Target, a bacterial HicB family antitoxin of a type II toxin-antitoxin system: MNTKYEIVVYWSEGDGCFLAEVPELPKLITDGATRVEALRNAETMIEAYLQTANEAGWSVPEPCGRLAFA

Starting design, a 92-residue minibinder: NNDGALKPVKDLKGNVIESSQLRDFLNEAEAAIKEKIAAGEPPEDVGRFIRKVNKVAINVIRKPEADPSKAAELKRAPRDFGDFLMFIMSLQ

The two are predicted to dock like this:
């Protein structure tokens, strides 16, 4: 299932790879050797989390993009 | 090398891991994460370990499976990973 969460991909010098973080789901972090790989990995991870959280009845943050801190 | 359908998925020790083994792998990872936190390992090191675990699970979920006898196991892999991610989200 596709979602509308922001995914922030950036280079980590210490890890030697691209990290993909999800500001609305801040503990869900993954990485990849390329920006595209990191993004693809994050999408797979988000999908698994949301499906499971929904089935388990956990509330999840609404996607709100850059206005999340408001 | 986006969708190398014949590439095996390997765990953190380099052993091949199948969908049926994902739950056990994640159970071991949950225990290791708790031990690392209790031992006071730096958060960035714990985070790096978590990311390695996430990548193994992601690769298991994305691996194409044509064997009908394994279809149920592959369907369960996203749920097993999701349960692990719920554990991650519950940390402090």
């Amino acid at each position: 299932m596709n979602t509308k969460y922001e995914i922030v991909v950036y280079w980590s010098e210490g890890d030697g790879c691209f990290l993909a973080e999800v500001p609305e789901l801040p503990k869900l972090i993954t990485d990849g050797a390329t920006r595209v790989e990191a993004l693809r990995n994050a999408e797979t991870m988000i999908e698994a989390y949301l499906q499971t959280a929904n089935e388990a009845g956990w509330s999840v943050p609404e996607p709100c993009g850059r206005l999340a801190f408001a | 090398n986006n969708d190398g359908a014949l590439k095996p998925v390997k765990d953190l020790k380099g052993n091949v891991i199948e969908s049926s083994q994902l739950r056990d792998f994640l159970n071991e990872a949950e225990a290791a994460i708790k031990e690392k936190i209790a031992a006071g390992e730096p958060p960035e090191d714990v985070g790096r370990f978590i990311r390695k675990v996430n990548k193994v699970a992601i690769n298991v979920i994305r691996k194409p499976e044509a064997d009908p006898s394994k279809a149920a196991e592959l369907k369960r892999a996203p749920r097993d990973f999701g349960d692990f991610l719920m554990f991650i989200m519950s940390l402090q």

The target site combined strand residues (L19, I29 to D31), a helical face (E37 to A56) and loop residues including D15, K27, L28 and W58. Binder helix 2 met the strands, acidic D15 and D31, and polar N41 and T44. Helix 3 covered a largely hydrophobic patch around target L28, M45, Y49 and W58. All structures and binding effects were computed, and none was measured. Each step edited the template, the best design up to that point.

## Step 1

I88E+L91Y ranked far worse than the starting template. No reliable pose was obtained. Binder I88, on helix 3, had rested against target K27, which loop residue L91 only grazed. Glutamate might pair with lysine but offers its aliphatic stem less nonpolar surface, a possible cost that could not be separated from L91Y here.

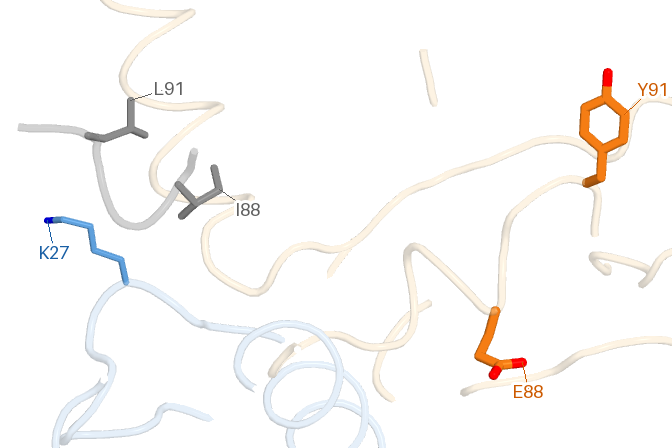
I88E+L91Y overlaid on the template's pose near target K27, with old side chains gray, new ones orange and target residues blue. These views use one predicted model apiece and draw its polar contacts as dashes; the text goes by what most predictions agree on, which may be fewer bonds.

## Step 2

R62E+M86V left predicted affinity about the same. On helix 2, E62 no longer placed a positive charge beside target R40 and kept a hydrogen bond to T44, but lost the one to N41. On helix 3, the shorter V86 retained target Y49 and W58 while giving up T52 and A56. Charge relief may have offset the lost contacts.

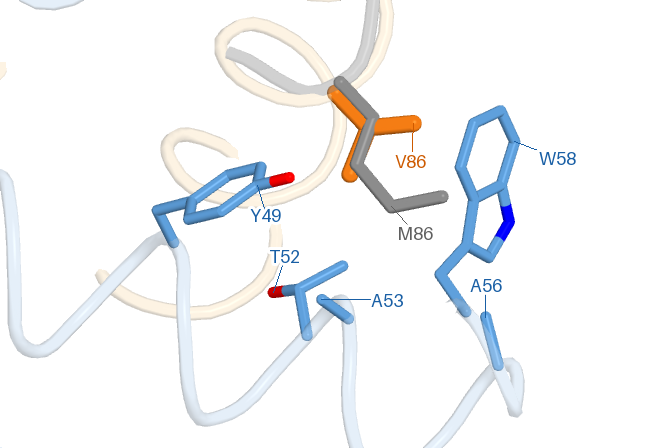
M86V with target Y49, T52, A53, A56 and W58.

## Step 3

The predicted effect of N54L+F81R was strongly negative. Binder N54 had hydrogen-bonded to the backbone of target I29, which a leucine side chain cannot do, and L54 lay against target M45 instead. R81 kept contact with target A48 but lost M45, putting a charge where an aromatic ring had covered nonpolar surface. Either edit could have been responsible.

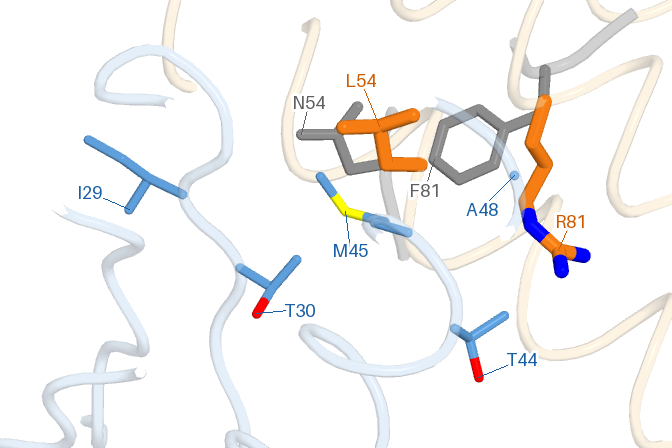
N54L+F81R with target I29, T30, T44, M45 and A48.

## Step 4

R48H+I58G+R79I scored far below the template. The complex could not be modelled with confidence. Binder R48 and R79 had formed salt bridges with target D15 and E55, and I58 had lain against target N41 and T44. The edits removed both charges and that side chain, and glycine may also have destabilized helix 2.

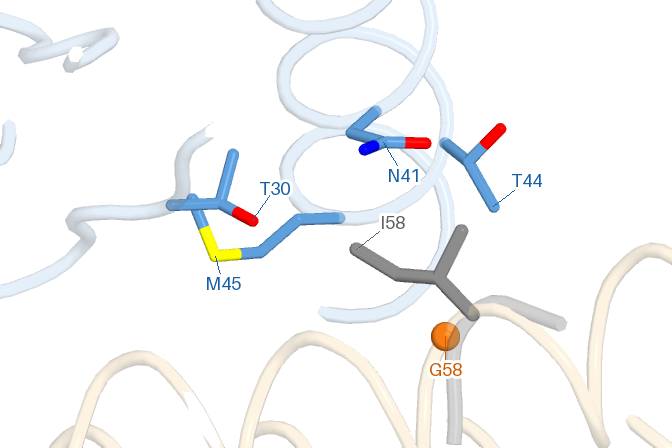
I58G overlaid on the template's pose, with target T30, N41, T44 and M45.

## Step 5

N2D+K34R+K55R was predicted to leave binding essentially unchanged. Binder positions 2 and 34 made no lasting target contact. On helix 2, R55 kept lysine's salt bridge to target D31, adding a hydrogen bond to its backbone and a salt bridge to E37. These additions brought no evident benefit, perhaps because exposed polar contacts compete with water.

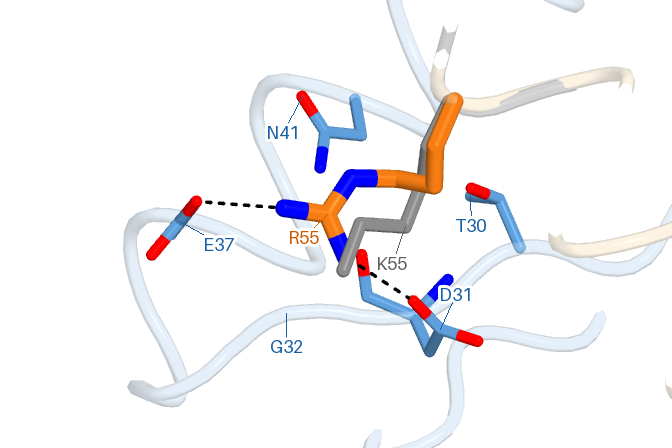
K55R with target T30, D31, G32, E37 and N41.

## Step 6

K55I+R79Y ranked level with the template. Binder I55 lost the salt bridge to target D31 and only brushed D31 and N41. Y79 traded the salt bridge to target E55 for side-chain contact along Q51, T52 and E55. Neither ion pair appeared essential, although the aromatic ring may have compensated for their loss.

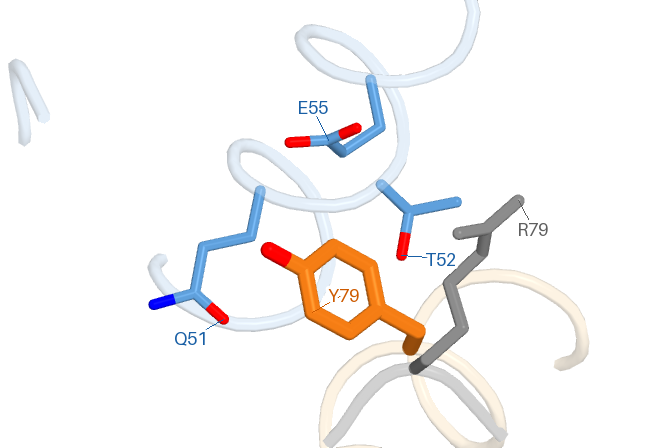
R79Y with target Q51, T52 and E55.

## Step 7

R51M+L91A was predicted to diminish binding sharply. The variant had no dependable pose. Binder R51 had bridged target D15 and D31 while lying across L19, I29 and T30, and methionine cannot form those ion pairs. Since L91 had hardly touched the target, R51M was the likelier cause, though it was not tested alone.

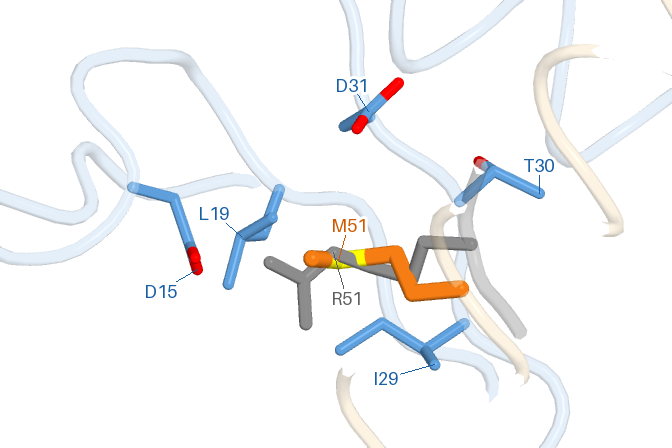
R51M with target D15, L19, I29, T30 and D31.

## Step 8

With N1S+P78Q, predicted affinity was higher, and this variant became the template. Binder position 1 stayed clear of the target. Q78 remained in light contact with target A48 and T52 and now also approached Q51. Replacing proline may have regularized helix 3, but the contacts alone did not explain the gain.

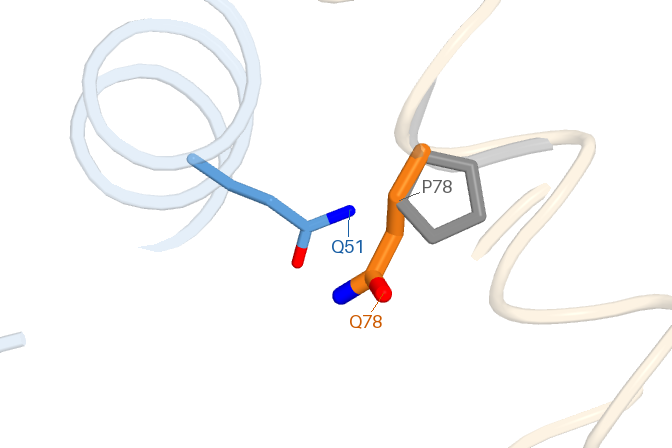
P78Q with target Q51.

## Step 9

G82A+M86A+M89R scored about the same as the new template. On helix 3, A82 filled space against target Y49, T52 and W58, while A86 retained only W58. R89 lost target L25 and K27 but stayed against L28 and Y49, hydrogen-bonding to the latter. Elsewhere, binder K75 replaced R79 as the partner of target E55. Gains and losses may have balanced.

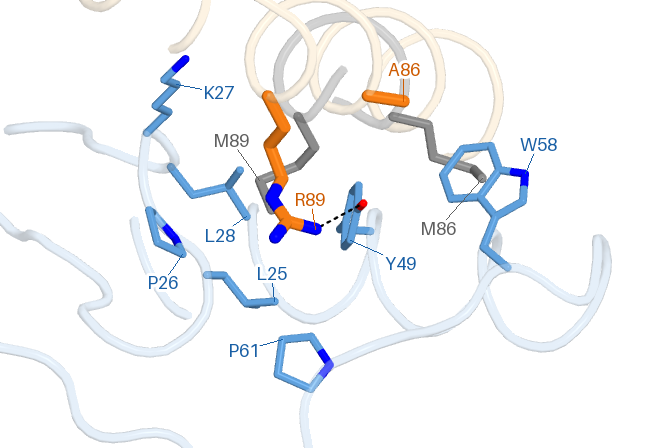
M86A+M89R with target L25, P26, K27, L28, Y49, W58 and P61.

## Step 10

R62Q+L74A+D83E ranked better and was carried forward as the template. Binder Q62 gave up arginine's contacts with target R40, including the like-charge approach, but preserved hydrogen bonds to both N41 and T44, unlike E62 in step 2. A74 had no steady target contact, and E83 only skimmed target T52. Binder I58, I61 and Q78 gained contact with target T30, T44 and A48, respectively. R62Q offered the clearest explanation, but it was not isolated.

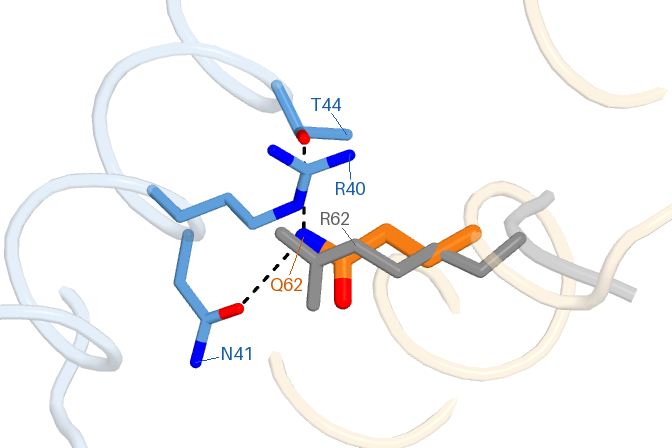
R62Q with target R40, N41 and T44.

## Step 11

Predicted affinity was much lower for K75L+E83F+I88L. No trustworthy pose emerged. Binder K75 and E83 had been marginal to the interface, near target Q51 and T52, and making them hydrophobic may have disturbed helix 3. As in step 1, the loss coincided with replacing I88 beside target K27, this time conservatively.

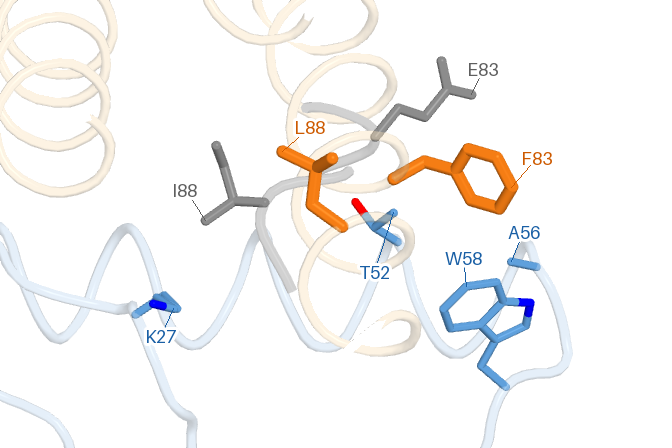
E83F+I88L with target K27, T52, A56 and W58.

## Step 12

The predicted effect of L6G+K34R was neutral. Binder positions 6, in a loop, and 34, on helix 1, lacked steady target contacts before and after, consistent with that result.

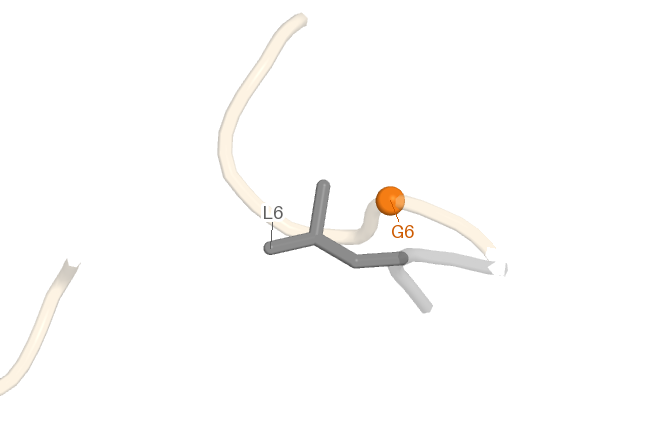
L6G, with no target residue near enough to be drawn.

## Step 13

N54M+F81L+G82T ranked far worse. Binder M54 lost the hydrogen bond to the target I29 backbone and touched M45, while L81 shifted from target M45 to A48. T82 hydrogen-bonded to the A48 backbone and contacted Y49 and T52, but binder M86 lost target A53 and A56. The echo of step 3 implicated N54, F81 or both, although threonine's bulk may have contributed.

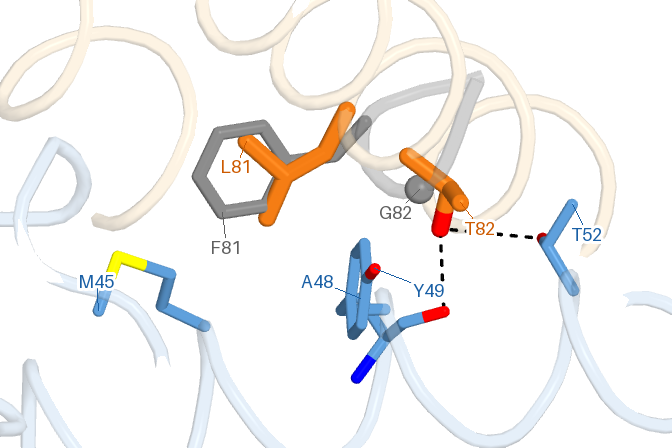
F81L+G82T with target M45, A48, Y49 and T52.

## Step 14

Q78N+L85F scored well below the template, a large drop. Binder N78 kept the contact with target A48 and the hydrogen bond to Q51, and F85 met target L28, M45 and Y49 as leucine had. The contacts did not explain the result. Crowding by the ring, or asparagine's lower helix propensity, was possible.

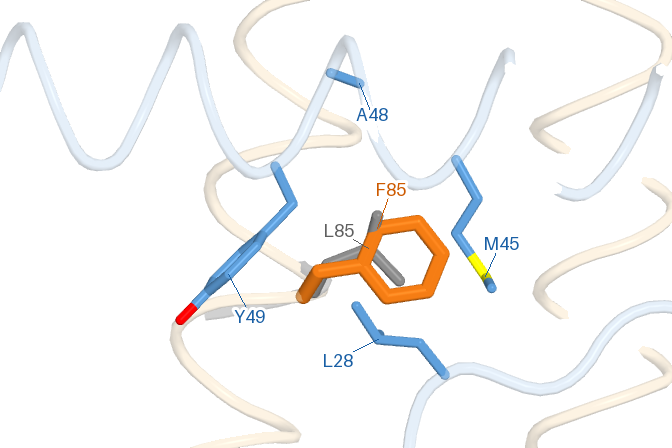
L85F with target L28, M45, A48 and Y49.

## Step 15

L85N+L91Y made little difference to predicted affinity. Binder N85 lost target M45 but kept L28 and Y49, suggesting that size mattered more than hydrophobicity there. Y91 preserved the backbone hydrogen bond to target K27. Its tolerance here pointed to I88E as the cause in step 1, albeit on a different template.

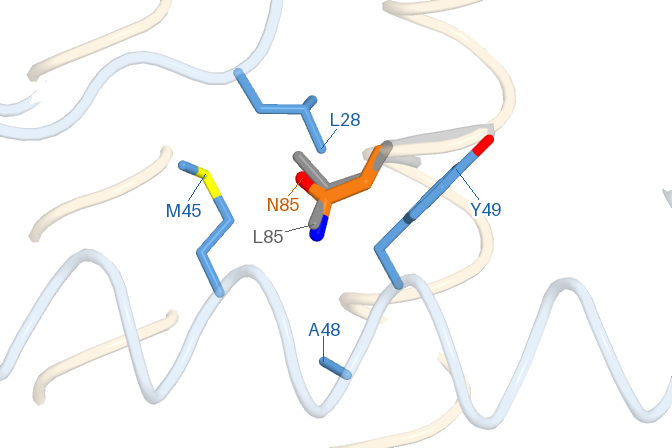
L85N with target L28, M45, A48 and Y49.

## Step 16

I58V+L85M+S90N had a negative predicted effect. Binder V58 kept target N41 and T44 but exchanged T30 for M45. The longer M85 added target A48, and N90 lost serine's faint contact with target W58. Binder Q78 meanwhile lost target A48, and M86 lost T52 and A53, suggesting a shift of helix 3 that no single edit could be blamed for.

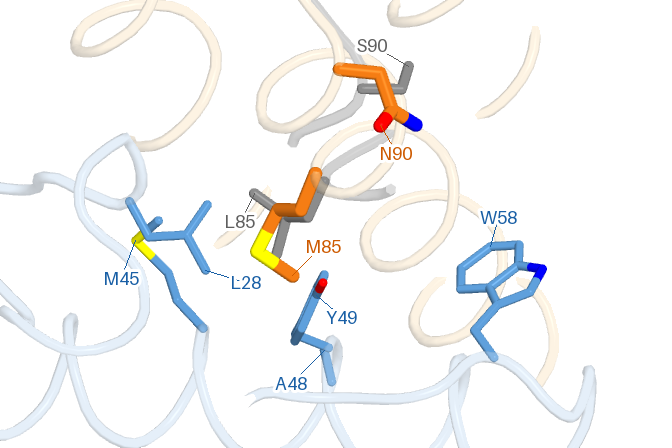
L85M+S90N with target L28, M45, A48, Y49 and W58.

## Final design and interface preferences

The best design, from step 10, carried N1S+R62Q+L74A+P78Q+D83E and ranked better than the start, with a confidently predicted interface.

Final sequence: SNDGALKPVKDLKGNVIESSQLRDFLNEAEAAIKEKIAAGEPPEDVGRFIRKVNKVAINVIQKPEADPSKAAEAKRAQRDFGEFLMFIMSLQ

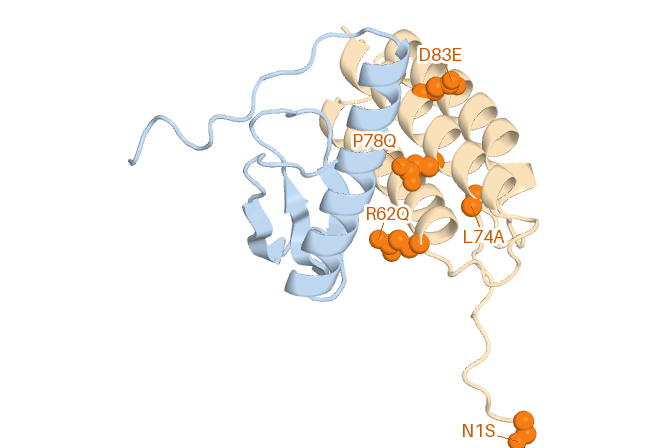
The whole final complex, with the target pale blue, the binder pale orange and side chains that differ from the start as orange spheres.

Because edits came in groups, preferences at single positions remained inferences. On binder helix 2, the predictions favored arginine at 51, spanning target D15, L19 and I29; asparagine at 54 for the I29 backbone; isoleucine at 58 against T30, N41 and T44; and neutral glutamine at 62 to hydrogen-bond with N41 and T44 without repelling R40. R48, paired with target D15, was replaced only in a variant that ranked far worse.

On helix 3, they favored glutamine over proline at 78 near target Q51, phenylalanine at 81 on M45, a residue no larger than leucine at 85, and isoleucine at 88 against K27. Binder M86 and M89 covered the patch around target Y49 but, like K55 and R79, tolerated replacement in the combinations tried. The predictions argued against removing the charge at binder 51, making 54 hydrophobic while replacing F81, enlarging 85, or making peripheral 75 and 83 hydrophobic while altering I88.